Engineer: The target is a DUF7054 domain-containing protein from the NPAAA clade: MGGTVSTPQTDKFPLDTTESNDSLLRPSKLLLNVSIENTLGAIQVLMLPEDTVGQLVKVALMTYDKEKRRPLLKDTDPNRYQLHYSPFTLESLKVSEKLKNLGSRNFFLCSKPSSI

The starting binder is a nanobody: QLQLVESGGGLVQAGGSLRLSCTASGFASSMGWFRQGPGKEREFVASINEILDTTYYADSVKGRFTISRDNAKNTLYLQMNSLKSEDTAVYYCAATKITAASGGLEEELVDYWGKGTRVTVSS

Here is the predicted structure of the unmutated complex.
Amino acid sequence: MGGTVSTPQTDKFPLDTTESNDSLLRPSKLLLNVSIENTLGAIQVLMLPEDTVGQLVKVALMTYDKEKRRPLLKDTDPNRYQLHYSPFTLESLKVSEKLKNLGSRNFFLCSKPSSI
Amino acid sequence: QLQLVESGGGLVQAGGSLRLSCTASGFASSMGWFRQGPGKEREFVASINEILDTTYYADSVKGRFTISRDNAKNTLYLQMNSLKSEDTAVYYCAATKITAASGGLEEELVDYWGKGTRVTVSS
């Protein structure tokens, strides 16, 4: 058939009017809180569910630095840090893990242990 | 408390230009402009993410408006060129301390609003 707007669903996706129920029921972004070891106040960051733990670490450190918060961090290299669910958990989160797979919106960022 | 003070509004002929300013009393992770025309809902115009140094524009203003900032003065600018009658609105400076890793400033996350500055575009 000719294409004189013959595509009845041209710019009117059925999903636009009814909205894909999956799209309406899924948060498009995650609001997360990151507390950095030996600092005051959490960093609030808005991330996508498909973003990774590594990306969250980077954004949190950039935010702390750009806000000129005190005390200054010795190092802002994301590779020197690890993310935990809380200051009381021993296991760090996997850098490649996607944020959508985590069960929390609150995290604790600390330096990687070099000894004990 | 973060305070936002807008200036630069006024009456301008269609096709003309106007520059809005917004001075902030302190740091914000994102700043931007929203506008509300007569009988319309408030809508996003443009924003800057101060952490990532990225800018975002509504489709209706792309290519005509330019958002920029002066970090030393904590001042946000909106250069509005090729103005149209539909740009007539009260323009609000907006700011948030929430850092977004992507995307423009969302109205729901705005923590601080200015009082607004009126822009009227006459034919």

How does it sit?

Analyst: Binder F27, in CDR1, rests against target K66. In CDR2, binder I51 packs against target M62, and binder D53 forms a salt bridge with K66. In CDR3, binder T99 touches the target's helical V59 and hydrogen-bonds, backbone to backbone, with its strand residue L46. Numbering is sequential along each chain, not by an antibody scheme. All structures and binding effects here are computed estimates, not measurements.

Engineer: What does T99H, at that contact with target L46 and V59, do to the strength of the complex?

Analyst: It is predicted to weaken it. No reliable pose emerges, perhaps because a ring fits poorly between the target's strand and helix.

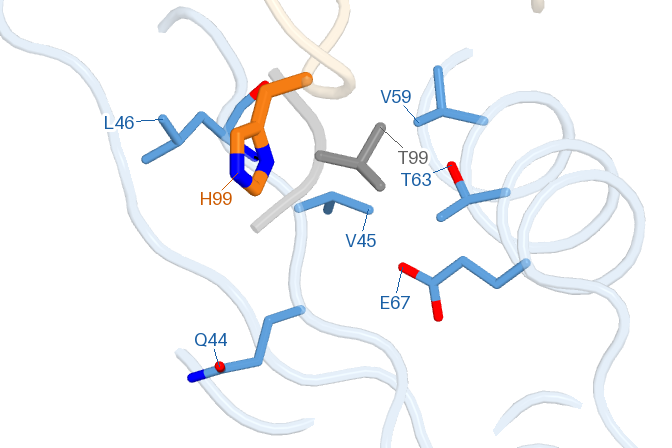
T99H with target Q44, V45, L46, V59 and T63, showing the old side chain in gray, the new in orange and target residues in blue. These views use one predicted model apiece and draw its polar contacts as dashes; some don't hold up in repeat predictions, and the text doesn't count them.

Engineer: Estimate whether T99I with E108D improves, impairs or maintains binding. Binder E108 has no steady partner.

Analyst: It likely maintains it, so the start stays. The pose shifts: I99 lies against target L46, binder A100 and S102 bond with L46's backbone, and S102 meets target M47. Isoleucine may be tolerated because it branches like threonine.

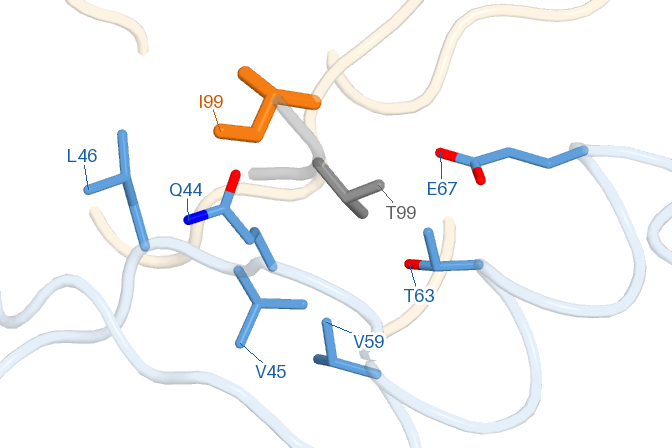
T99I with target Q44, V45, L46, V59 and T63.

Engineer: Does I51S with A101Y tend to improve or spoil binding? I51 contacts target M62, while A101 grazes target M47, D51 and V59.

Analyst: It tends to spoil it in the predictions, leaving the placement uncertain. Lost hydrophobic packing or tyrosine's bulk could be responsible.

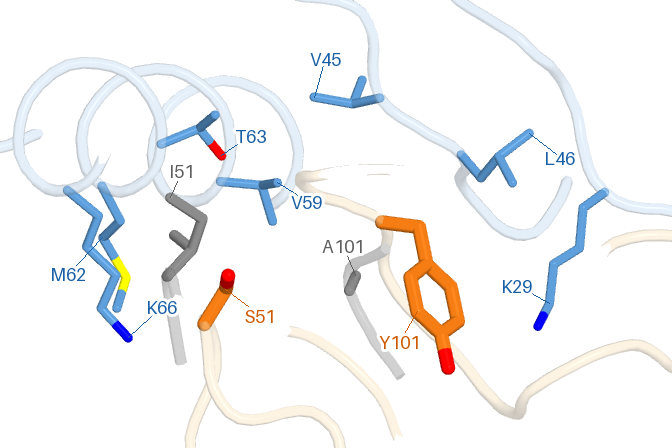
I51S and A101Y with target K29, V45, L46, V59, M62, T63 and K66.

Engineer: Would the A100I, S102R variant bind better or worse? A100 only brushes target L46, and S102 target L48.

Analyst: Better, as modelled, and both substitutions carry forward. I100 packs against L46. R102 lies along L48, forms a salt bridge with target D51 and makes a backbone hydrogen bond to target K29. Binder I98 and T99 also gain packing with target V45. Longer side chains plausibly reach hydrophobic surface and charge that the short ones miss.

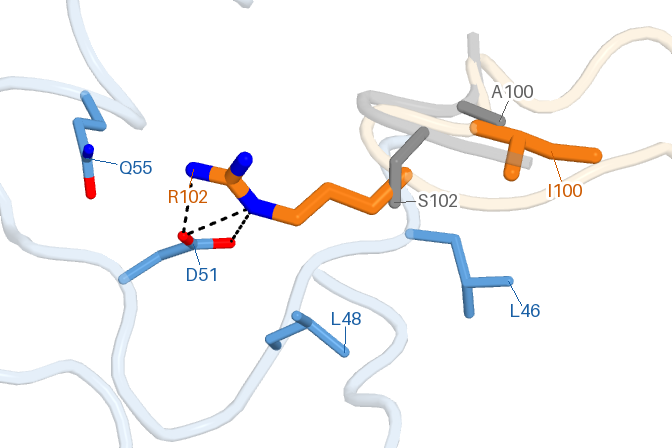
A100I and S102R with target L46, L48, D51 and Q55.

Engineer: Binder I51 now touches target M62, T63 and K66. What does I51Y do to the complex?

Analyst: It is expected to weaken it. Tyrosine contacts target V59 and M62 but gives up T63 and K66, suggesting that isoleucine's shape better suits this helical surface.

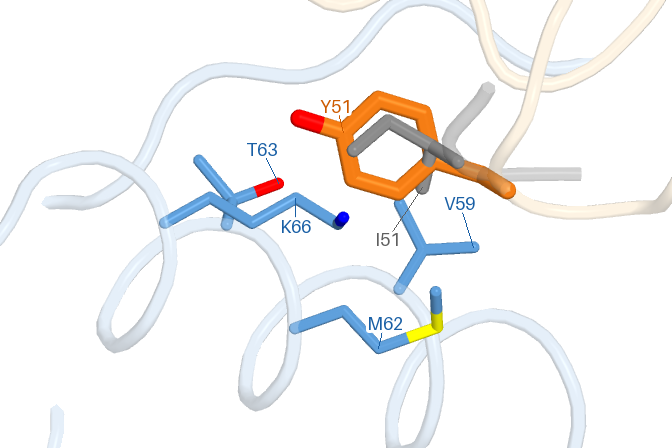
I51Y with target V59, M62, T63 and K66, the old binder laid onto the new pose.

Engineer: What is your estimate for E50N with I100F? E50 skims target K66, and I100 rests on target L46.

Analyst: Predicted binding improves greatly, making this the best design so far. N50 still only skims K66, while F100 packs against L46, joined by binder L109. Binder I98 loses target V45, and binder R102 its bond to target K29. The ring may cover the leucine better, but neither substitution is tested alone.

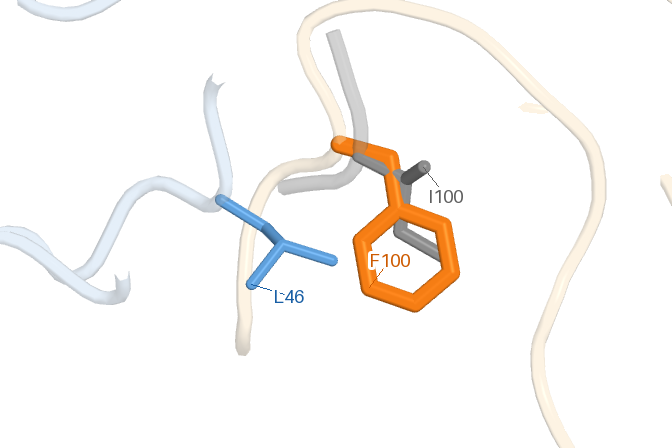
I100F with target L46.

Engineer: Does D53Y with I98R help or spoil binding? D53 pairs with target K66, and I98 lies against the target's strand residues L31 and Q44.

Analyst: It is predicted to spoil it badly, with no dependable pose. Removing a charge pair could hurt, as could putting a charge into a packed site.

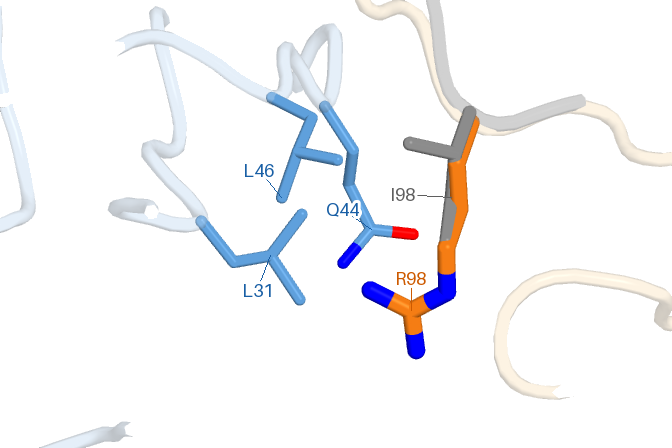
I98R with target L31, Q44 and L46, the variant laid onto the earlier design's pose.

Engineer: Would F27R with D53A bind better or worse than the best design so far? F27 leans on target K66 and E67, and D53 has its salt bridge.

Analyst: Far worse, by prediction. R27 hardly reaches E67 and A53 has no steady contact, though binder S29 gains a hydrogen bond to E67. This helix probably favors aromatic packing, an acidic partner for its lysine, or both.

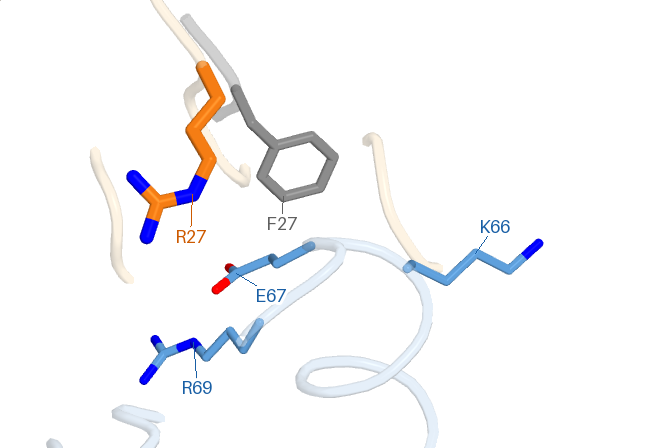
F27R with target K66, E67 and R69.

Engineer: What do I51L and R102S do to the complex? I51 sits on target M62, T63 and K66, while R102 engages target L48 and D51.

Analyst: They weaken it sharply in the model, and the binder cannot be placed with confidence. Serine lacks arginine's reach and charge, and leucine's different branching may add to the cost.

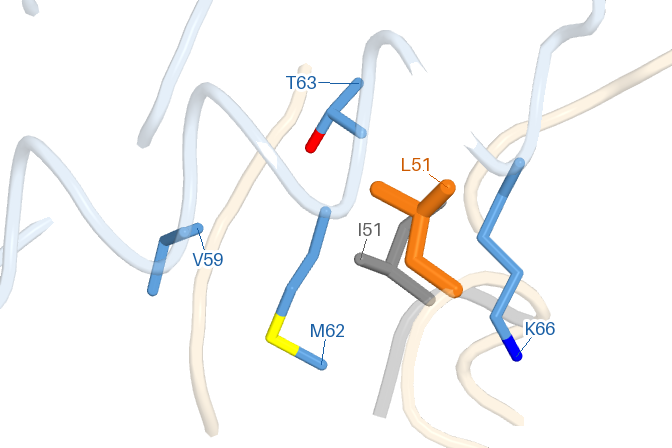
I51L with target V59, M62, T63 and K66, the variant laid onto the earlier design's pose.

Engineer: Estimate the effect of S29N with T99Y. S29 grazes target T63. T99 pairs with the backbone of target Q44 and L46, packs against V45 and hydrogen-bonds to T63.

Analyst: Binding is expected to suffer severely, and no trustworthy pose remains. As with histidine, a ring at binder position 99 may disrupt the backbone pairing, though S29N could contribute.

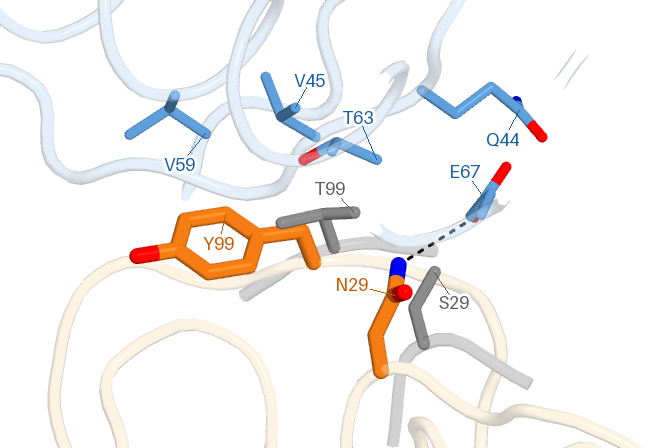
S29N and T99Y with target Q44, V45, V59, T63 and E67.

Engineer: Does I51S with I98N tend to improve or spoil binding? These isoleucines cover target M62, T63 and K66, and target L31 and Q44, respectively.

Analyst: It spoils predicted binding by a wide margin, leaving the pose unresolved. Polar replacements presumably sacrifice hydrophobic packing at one or both sites.

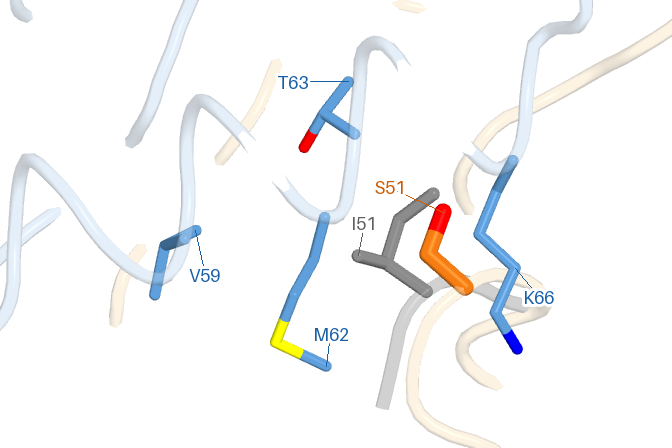
I51S with target V59, M62, T63 and K66, the variant laid onto the earlier design's pose.

Engineer: Would E106F bind better or worse? E106 packs against target K29 and forms a salt bridge with it.

Analyst: Far worse, as computed. F106 finds no steady partner and the pose shifts, with binder I98 leaving target Q44 and binder T99 gaining packing against target T63. This lone substitution suggests that the charge pair helps hold CDR3 in place.

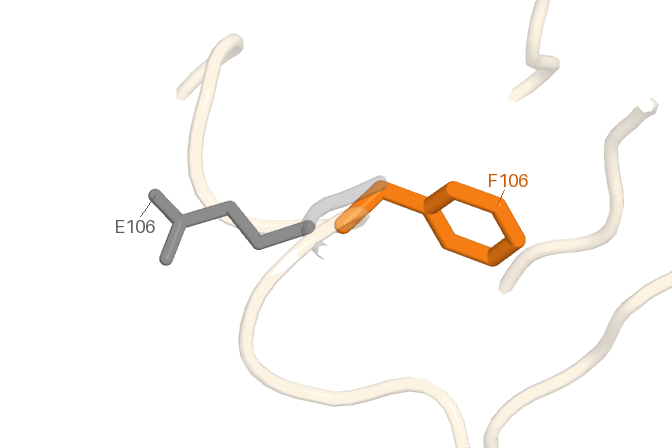
E106F, the old binder laid onto the new pose, with no target residue close enough to be drawn.

Engineer: What do S29I and E108D do to the complex? S29 lightly touches target T63, and E108 now has a salt bridge with target R26.

Analyst: They are predicted to weaken it greatly. D108 loses the bridge, and I29 only brushes target V45, V59 and T63. In a shifted pose, binder I51 and F100 reach target V59, but I51 loses target K66, I98 loses target L31, and T99 loses its backbone bond to target Q44. Aspartate may be too short for R26, which would not matter in the earlier variant, with no bridge to lose. S29I could also be responsible.

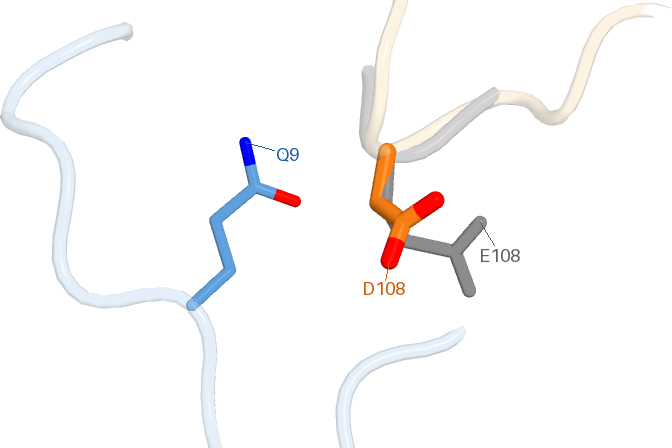
E108D with target Q9, the old binder laid onto the new pose.

Engineer: Estimate the effect of R102K, where arginine meets target L48 and D51.

Analyst: It likely maintains predicted binding, and R102 stays. The pose shifts, but lysine keeps the packing and the salt bridge, so a long, positive side chain seems sufficient.

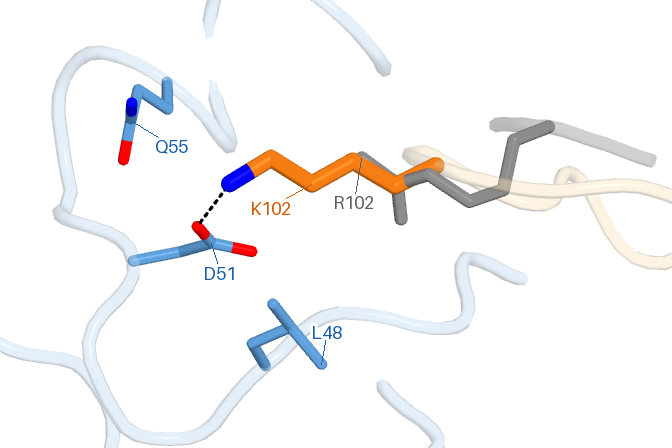
R102K with target L48, D51 and Q55.

Engineer: Does L52M tend to improve or spoil binding? L52 rests against target M62.

Analyst: It tends to improve it in the model, and it carries forward. M52 still contacts M62, while binder I51 loses its packing against target K66. The contacts do not explain the gain.

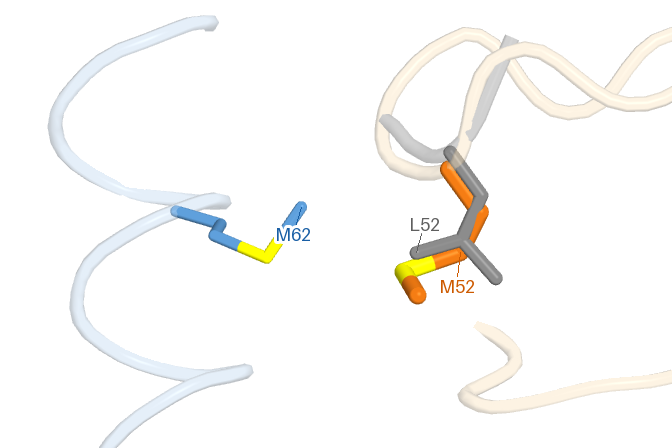
L52M with target M62, the old binder laid onto the new pose.

Engineer: Would I51L with T99Y bind better or worse? I51 touches target M62 and T63, with a backbone hydrogen bond to K66, and T99 holds target Q44, V45, L46 and T63.

Analyst: The prediction is far worse, with no credible pose. Both positions lose a side chain branched near the backbone, a shape that may suit these sites, though their effects cannot be separated.

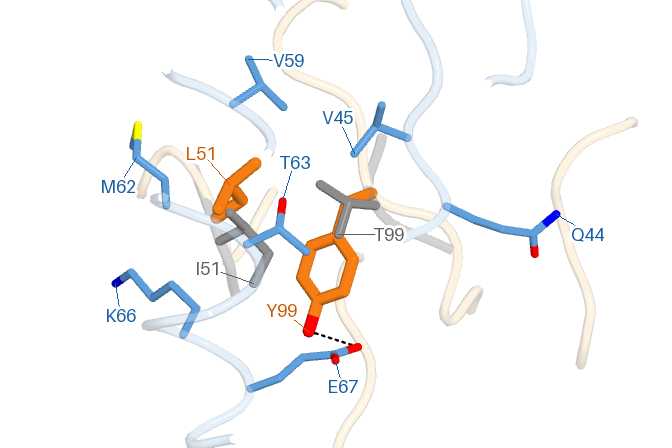
I51L and T99Y with target Q44, V45, V59, M62, T63, K66 and E67.

Engineer: Which design is best overall?

Analyst: The one carrying E50N, L52M, A100F and S102R, predicted to bind far better than the start, with a confidently modelled interface: QLQLVESGGGLVQAGGSLRLSCTASGFASSMGWFRQGPGKEREFVASINNIMDTTYYADSVKGRFTISRDNAKNTLYLQMNSLKSEDTAVYYCAATKITFARGGLEEELVDYWGKGTRVTVSS

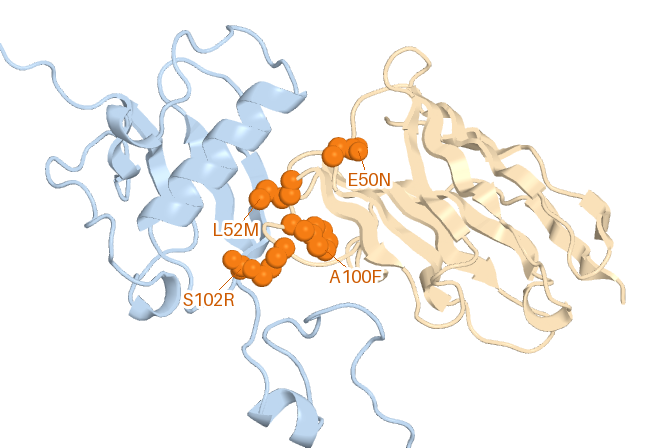
The whole final complex, with the target pale blue, the binder pale orange and side chains that differ from the start as orange spheres.

Engineer: What does this target want from a binder?

Analyst: The predictions favor a CDR3 that pairs with the target's Q44 to M47 strand through the backbone of binder T99 and A101, with a compact, branched side chain at 99. Hydrophobic groups flank that pairing: binder I98 on target L31 and Q44, and binder F100 and L109 on target L46.

On the helix, they favor binder I51 against target M62 and T63, binder M52 against M62, and aromatic binder F27 against target K66 and E67. They also favor matched charges: binder D53 with target K66, binder E106 with target K29, and arginine or lysine at binder 102 with target D51.

They disfavor rings at binder 51 and 99, and phenylalanine in place of binder E106. Replacing binder F27 or D53, making 51 or 98 polar, or shortening 102 to serine also looks unfavorable, as does shortening E108 once it has a partner, though that evidence comes only from paired substitutions.